Changes to a nanobody against sulfiredoxin, one mutant at a time

The target was sulfiredoxin from the willistoni subgroup, and the binder was a nanobody; residues in both are numbered sequentially along the chains shown.

Target sequence: MDTVHSAGIAEIHNVPMSVIKRPIPSILDEKKVLSLIETIKQEETEDEVPPIDLLWITGSSGGNYFFSFGGCHRFEAYKRLNRETIKAKLVRSTLGDLYHYMGSSAPKHLE

Starting binder sequence: QVQLVESGGGLVQAGGSLRLSCAASGITVSSYNMGWYRQAPGKERELVAGIFGSSGIPYYADSVKGRFTISRDNAKNTVYLQMNSLKPEDTAVYYCAAGSRSDTRNTYWGQGTQVTVSS

The two are predicted to dock like this:
């Protein structure tokens, strides 16, 4: 695979919720969360829930970090259901991408 | 039939090291999200480390980053957890887990191996 990174190629995984960082508080529509909970509870309709996007950043010492900014209703629904994992699309990202979302609150270094 | 068999647990002094092994059968470790979880008495089970199936990307709980390393040997169908700089708070039963990449509802669990870190 070329170093251009085949832009748009994403890794989809069931990611443990405990390793996902959501640094910006979510604004939630309770009715949407409850509707998603009902969809997720039914195995046949759960597959229709799209994966959330995660910014995947590799640190200077090889650590892997996963940040979520979108998908707040899906994330909240899985959280309330006490699910250990959530389907997520890992998007190779940088500290600069993180700065776009967090501004000066973004970490300056990840290891 | 899926089986996950942990080994390598034991008693070790703080600052010491242990290497846990999880031998898998009935599944191919490179096709599953393989992970290590731990549970101390009176606490909820928590993630320690994992490795995504085909991608091989490892991830760690914040409490173990820099001290623990997960790895796998696909030829032996085995997952390892190298635990260095052990602390008394690492004392727990450690479980190997296999989660499907496409199905969050089905997780296979091993029987667990006790790790005890004395001060």

Everything below, structures and outcomes alike, was computed rather than measured, so whether any of these designs really binds is unknown.

The first mutant was built on the starting binder, which served as the first incumbent. It carried two changes in CDR2, Phe52 to Leu and Tyr59 to Ser. Phe52 had packed against target residues His13, Val15, Pro16 and Leu90, and Tyr59 against Pro16 and Phe66. The predicted effect of the pair was strongly unfavorable for binding, so the starting binder remained the incumbent. The model did not settle on a reliable docked arrangement, so there were no new contacts to read. A likely reason is the loss of nonpolar surface, since serine in particular is small and polar, but the two changes were not separated.

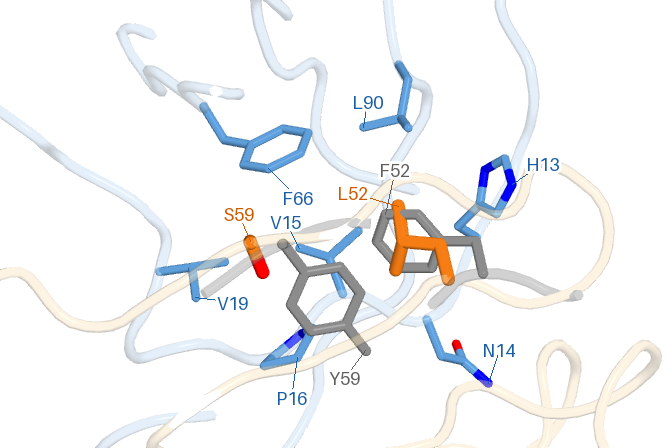
Phe52 to Leu and Tyr59 to Ser on the binder, with the old side chains in gray, the new ones in orange, and target residues including His13, Pro16, Phe66 and Leu90 in blue. The close-ups each come from a single predicted structure, whose polar contacts are dashed; a bond that most other predictions lack is treated as absent in the text.

The second mutant combined Pro58 to Gln in CDR2 with Asp103 to Ser and Asn106 to Tyr in CDR3. Pro58 had made a hydrogen bond through its backbone to the target's Asn64, Asp103 had sat near the target's Glu43, acid beside acid, and Asn106 had no steady contact. With all three changes on the binder, predicted binding went up against the incumbent, and this mutant took its place. Gln58 kept the backbone bond to Asn64, Ser103 made one to Asn14, and Tyr106 packed on Glu84 and Thr85. Removing a repulsive charge and adding an aromatic surface may both have helped, though no single change can be credited.

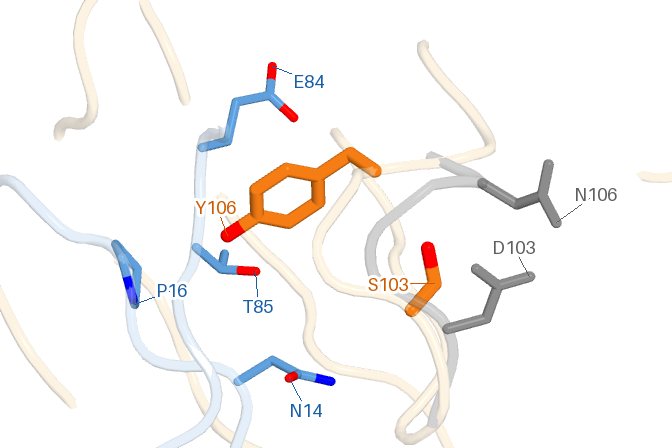
Asn106 to Tyr and Asp103 to Ser, with the old binder laid onto the new pose and the target's Asn14, Pro16, Glu84 and Thr85 drawn.

The third mutant changed three CDR3 residues: Thr104 to Ile, Arg105 to Ser and the recently added Tyr106 to Thr. In the incumbent, Thr104 packed on the target's Tyr78 and hydrogen-bonded to Arg83 and, through its backbone, to Thr85. Arg105 lay against Arg83 despite the matching charge, and Tyr106 packed on Glu84 and Thr85. When these changes were applied, contact with the target was predicted to weaken, and the incumbent stayed. Ile104 packed on Glu46, Tyr78 and Arg83 but made no hydrogen bonds, while Ser105 and Thr106 had no steady contacts. The smaller side chains at 105 and 106 probably gave up useful surface.

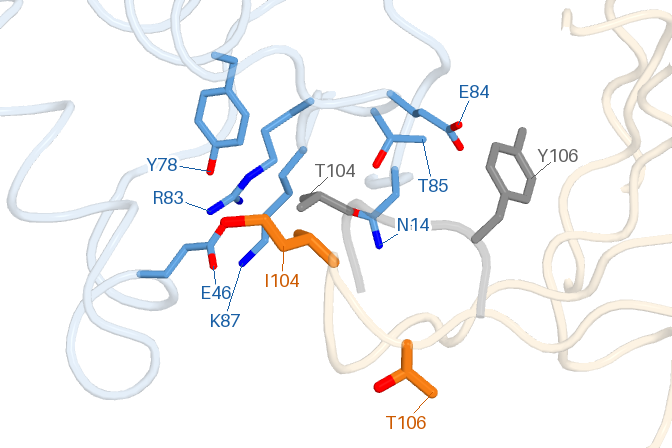
Thr104 to Ile and Tyr106 to Thr, with target residues including Glu46, Tyr78, Arg83, Glu84 and Thr85 drawn.

The fourth mutant had two CDR2 changes, Gly53 to Lys and Gln58 back to Pro. Gly53 had no steady contact, and Gln58 held its backbone bond to the target's Asn64. The predicted effect was unfavorable for binding, and the incumbent was kept. Pro58 preserved the bond to Asn64, and Lys53 only brushed His13. Nearby, Ser55 lost a hydrogen bond to His13 and Ile57 lost its packing on Asn64, although Phe52 and Tyr59 each gained a contact. The contacts do not say which change was responsible.

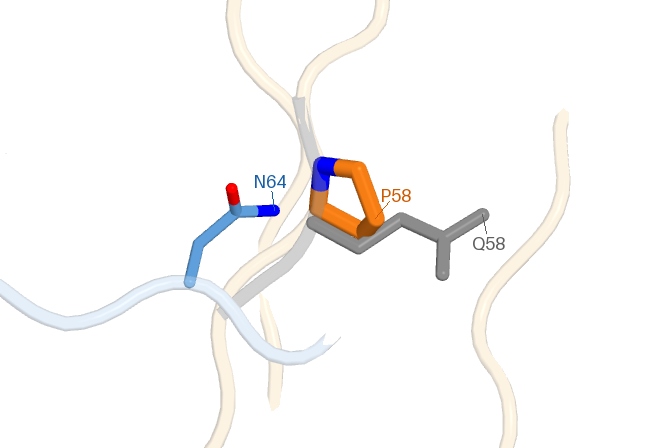
Gln58 to Pro, with the target's Asn64 drawn.

The fifth mutant paired Asn33 to Asp in CDR1 with Gly53 to Lys in CDR2. The side chain of Asn33 had hydrogen-bonded to the backbone of the target's Asn14, and Gly53 again started without a steady contact. With both changes on the binder, predicted binding rose above the incumbent's, and this mutant replaced it. Asp33 kept the bond to Asn14's backbone, added one to His13 and packed on both residues. Lys53 now reached the backbone of Ile12 with a hydrogen bond, and Ser54 bonded to Glu11. The longer, polar lysine plausibly found a partner that glycine, with no side chain, could not.

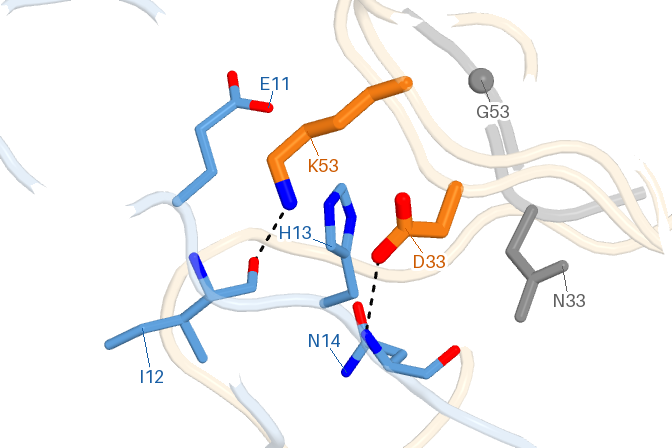
Asn33 to Asp and Gly53 to Lys, with the target's Glu11, Ile12, His13 and Asn14 drawn.

The sixth mutant reversed one of those changes, Lys53 to Gly, and added Ser102 to Arg in CDR3. Lys53 had held the backbone of the target's Ile12, while Ser102 only grazed Asp47. When the two were applied, contact with the target was expected to weaken, so the incumbent remained. Gly53 lost the bond to Ile12, and Ser54 lost its bond to Glu11. Arg102 made only slight contact with Asp47 and Lys87. Loss of the lysine side chain is a reasonable explanation, but Arg102 came with it.

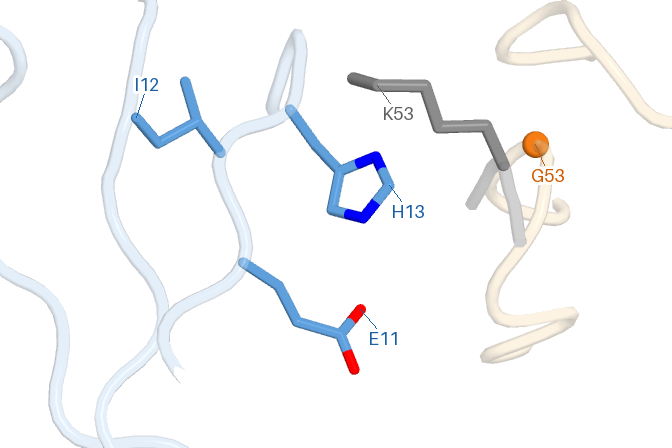
Lys53 to Gly, with the target's Glu11, Ile12 and His13 drawn.

The seventh mutant carried Phe52 to Leu, Gln58 to Pro and Arg105 to Lys. Phe52 now packed on the target's His13, Val15, Phe66 and Leu90, Gln58 kept its backbone bond to Asn64, and Arg105 sat near Arg83. The predicted effect was neutral for binding, and the incumbent was retained. Leu52 touched only His13 and Leu90, Pro58 kept the Asn64 bond, and Lys105 packed on Arg83 while remaining like-charged. Leucine is smaller than phenylalanine, which fits its shorter contact list; new contacts from Leu47 and Thr104 may have compensated.

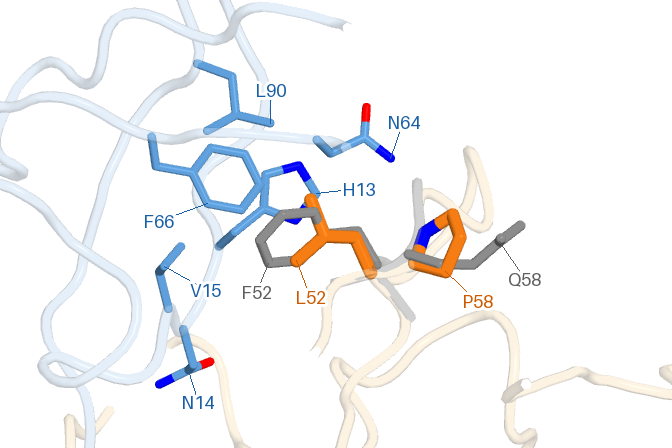
Phe52 to Leu and Gln58 to Pro, with target residues including His13, Asn64, Phe66 and Leu90 drawn.

The eighth mutant changed Asp33 to Ser and Ser102 to Leu. Asp33 had bonded to His13 and to the backbone of Asn14 on the target, while Ser102 merely grazed Asp47. With these changes on the binder, predicted binding fell far below the incumbent's, which stayed in place. Ser33 had no steady contact, and Leu102 barely reached Asn14. Lys53 and Ser54 also lost their bonds to Ile12 and Glu11. Serine is shorter than aspartate and uncharged, which may explain the empty spot at 33.

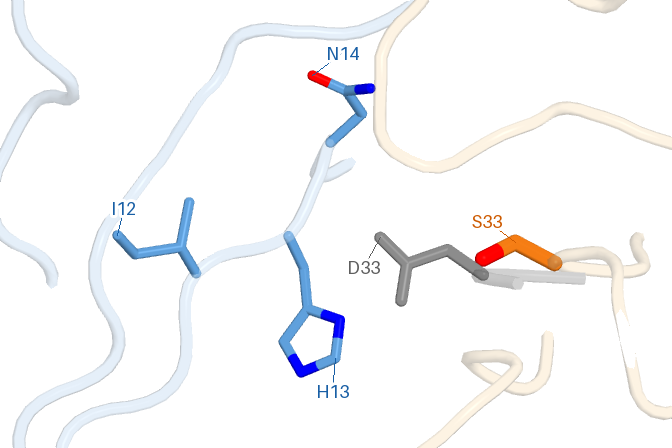
Asp33 to Ser, with the target's Ile12, His13 and Asn14 drawn.

The ninth mutant combined Asp33 to Gly with Ser102 to Gly and Ser103 to Asp. Asp33 and Ser102 had the contacts just described, and Ser103 made a backbone bond to the target's Asn14. When all three were applied, contact with the target was predicted to weaken greatly, and the incumbent held. Gly33 touched nothing steadily, Asp103 kept the backbone bond, and Lys53 lost its hold on Ile12. Glycine has no side chain to replace aspartate's contacts, a likely part of the loss.

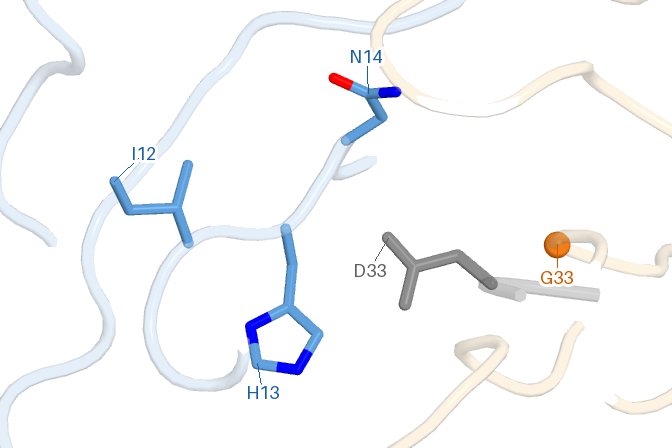
Asp33 to Gly, with the target's Ile12, His13 and Asn14 drawn.

The tenth mutant had Phe52 to Trp, Ser54 to Thr and Ser102 to Phe. Phe52 packed on the target's His13, Val15, Phe66 and Leu90, Ser54 bonded to Glu11, and Ser102 grazed Asp47. The predicted effect was strongly unfavorable for binding, leaving the incumbent unchanged. Trp52 kept all four packing contacts and added a hydrogen bond to Asn14's backbone, but Thr54 and Phe102 had no steady contact. Asp33 lost its bond to His13 and its packing there and on Asn14. The bulkier tryptophan may have disturbed its surroundings, though this was not isolated.

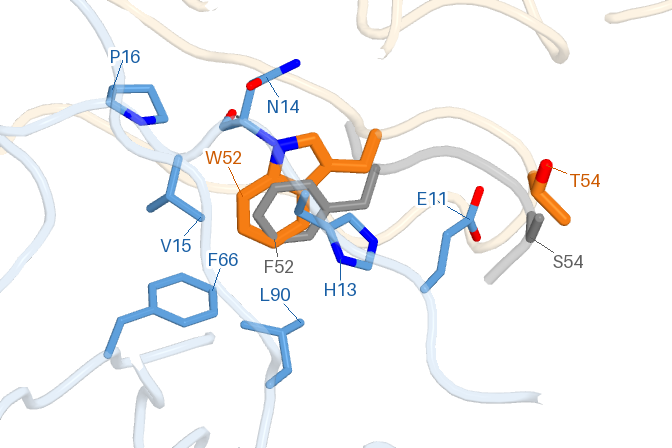
Phe52 to Trp and Ser54 to Thr, with target residues including Glu11, His13, Phe66 and Leu90 drawn.

The eleventh mutant changed Ser54 to Asp, Ile57 to Leu and Arg105 to Lys. Ser54 had bonded to the target's Glu11, Ile57 had packed on Trp56 and Asn64, and Arg105 lay near Arg83. With the three on the binder, predicted binding went down against the incumbent, which was kept. Leu57 held its contacts and added Phe66, and Lys105 packed on Arg83, but Asp54 lost Glu11. Two acids would be expected to repel each other there.

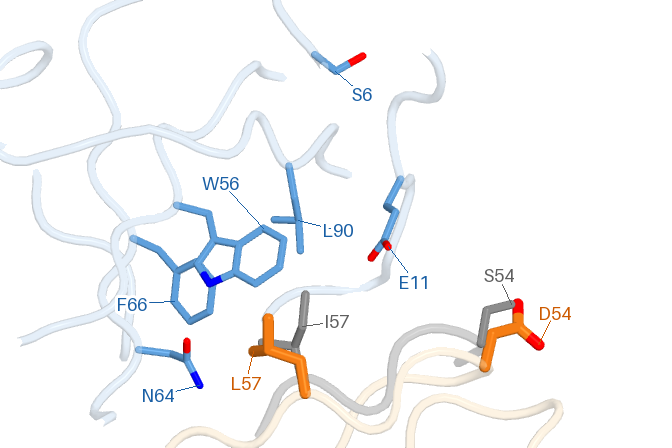
Ile57 to Leu and Ser54 to Asp, with target residues including Glu11, Trp56, Asn64 and Phe66 drawn.

The twelfth mutant carried Asp33 to Ser, Tyr59 to Glu and Gly99 to Ala. Asp33 held His13 and Asn14, Tyr59 packed on the target's Pro16, Val19 and Phe66, and Gly99 only skimmed Asn14. When these were applied, contact with the target was expected to weaken severely, and the incumbent stood. No dependable docked arrangement emerged, so the new contacts are unknown. A charged glutamate suits a largely nonpolar patch poorly, which may have added to the loss of Asp33.

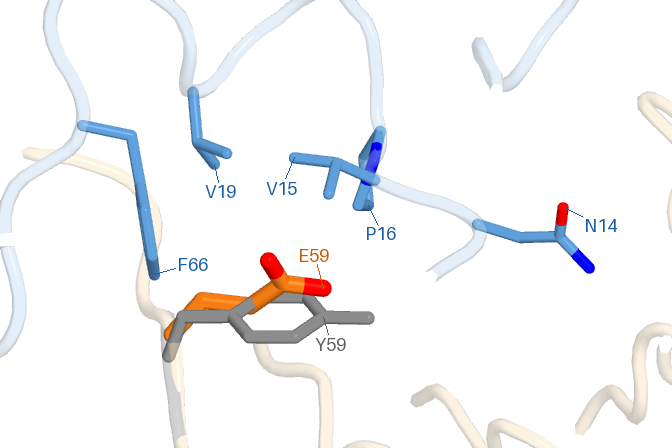
Tyr59 to Glu, with target residues including Pro16, Val19 and Phe66 drawn.

The thirteenth mutant had Tyr59 to Leu, Ser100 to Tyr and Thr104 to Val. Tyr59 packed as before, Ser100 brushed the target's Asn14, and Thr104 bonded to Glu46 and, through its backbone, to Thr85, while packing on Tyr78 and Lys87. The predicted effect was unfavorable for binding, and the incumbent remained. Leu59 kept all its contacts and Tyr100 gained packing and a backbone bond to Asn14, yet Val104 touched nothing steadily. Valine's side chain cannot hydrogen-bond, which probably mattered.

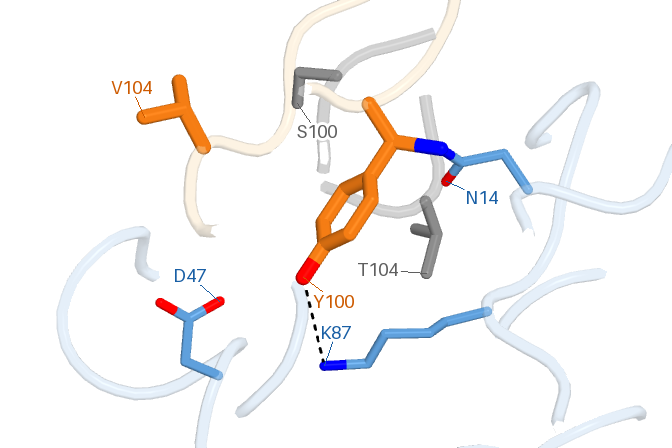
Thr104 to Val and Ser100 to Tyr, with the old binder laid onto the new pose and the target's Asn14, Asp47 and Lys87 drawn.

The fourteenth mutant combined Asp33 to Tyr, Phe52 to Ile and Ser54 to Thr. The three old residues held His13 and Asn14, the nonpolar patch around Phe66 and Leu90, and Glu11, respectively. With these changes on the binder, predicted binding dropped far below the incumbent's, which was retained. Tyr33 reproduced every listed contact of Asp33, but Ile52 packed only on His13, and Thr54 lost Glu11. Lys53 also lost Ile12. The smaller isoleucine may have left part of the patch uncovered.

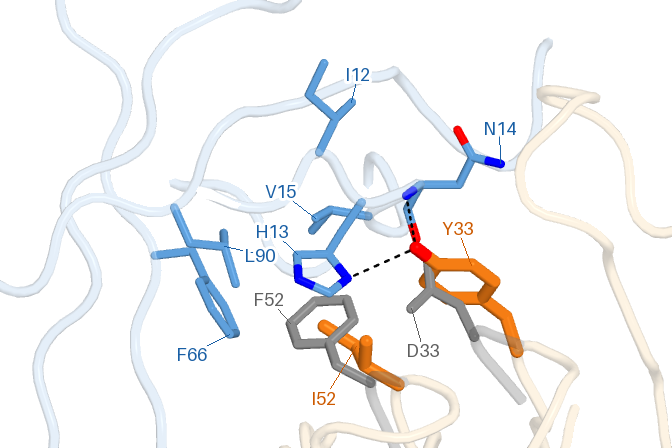
Asp33 to Tyr and Phe52 to Ile, with target residues including Ile12, His13, Asn14, Phe66 and Leu90 drawn.

The fifteenth mutant carried Phe52 to Leu, Gly99 to Tyr and Arg105 to Lys. Phe52 packed on the target's His13, Val15, Phe66 and Leu90, Gly99 skimmed Asn14, and Arg105 sat near Arg83. When the three were applied, contact with the target was predicted to strengthen, and this mutant became the incumbent. Leu52 kept only His13 and Leu90, but Tyr99 packed on Asn14, Pro16 and Thr85, and Lys105 packed on Arg83. Framework Tyr37 also gained a bond to Glu84. Tyr99's broad aromatic surface is a plausible contributor, since the other two changes had also been present in the neutral seventh mutant.

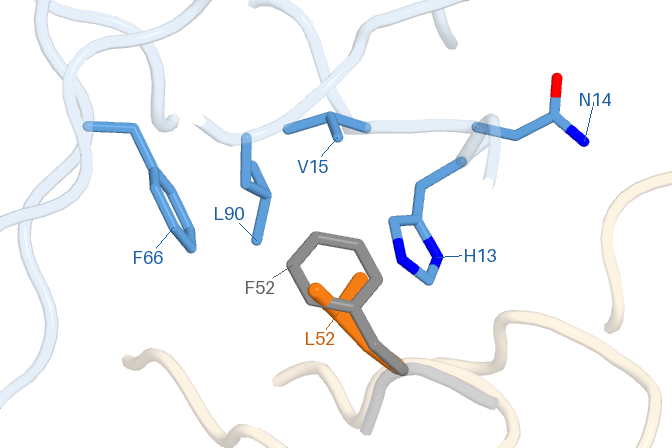
Phe52 to Leu, with target residues including His13, Val15, Phe66 and Leu90 drawn.

The sixteenth mutant changed Asp33 to Thr, Ser54 to Tyr and Tyr59 to Val. Asp33 bonded to the target's His13 and to Asn14's backbone, Ser54 to Glu11, and Tyr59 packed on Pro16, Val19 and Phe66. The predicted effect was strongly unfavorable for binding, so the incumbent was unchanged. Val59 kept Tyr59's contacts, but Thr33 barely touched Asn14 and Tyr54 had no steady contact. Losing the negative charge at 33 may have contributed.

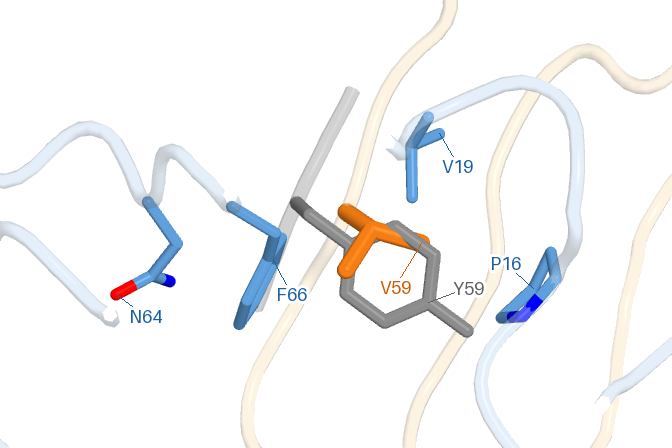
Tyr59 to Val, with target residues including Pro16, Val19, Asn64 and Phe66 drawn.

The best design overall was therefore the fifteenth mutant, predicted to be far better than the starting binder.

Final binder sequence: QVQLVESGGGLVQAGGSLRLSCAASGITVSSYDMGWYRQAPGKERELVAGILKSSGIQYYADSVKGRFTISRDNAKNTVYLQMNSLKPEDTAVYYCAAYSRSSTKYTYWGQGTQVTVSS

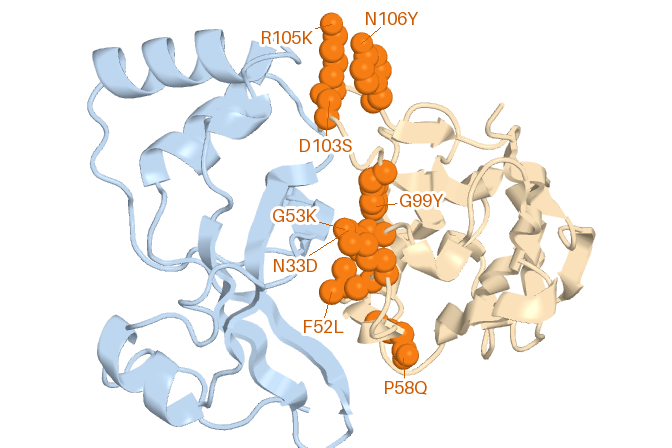
The whole final complex, with the target in pale blue, the binder in pale orange, and the side chains that differ from the start as orange spheres.

Taken together, the predictions favor a binder that grips the target's 11 to 16 strand with polar groups and covers the neighboring nonpolar patch. Position 33 favors aspartate: serine, glycine, tyrosine and threonine all came with large predicted losses, though always alongside other changes. Position 53 favors lysine, which can reach Ile12's backbone, but its benefit appeared only with Asp33 in place. Position 54 favors serine, since aspartate, threonine and tyrosine all lost Glu11.

Around Pro16, Val19 and Phe66, position 59 favors a sizable nonpolar or aromatic side chain; serine and glutamate appeared only in mutants with large predicted losses, while leucine and valine kept the contacts without yielding a better design. Position 52 tolerates leucine in some combinations, so more bulk is not automatically better. Proline and glutamine at 58 both kept the backbone bond to Asn64.

In CDR3, tyrosine at 99 looks useful against Asn14, Pro16 and Thr85, and threonine at 104 is favored over isoleucine or valine for its hydrogen bonds. Lysine at 105 is tolerated beside Arg83, and tyrosine at 106 arrived with a predicted gain. The things to avoid are acids near Glu11, charge in the nonpolar patch, and loss of the polar anchors at 33 and 104. Because most changes were tested in groups, these remain leanings, not proven rules.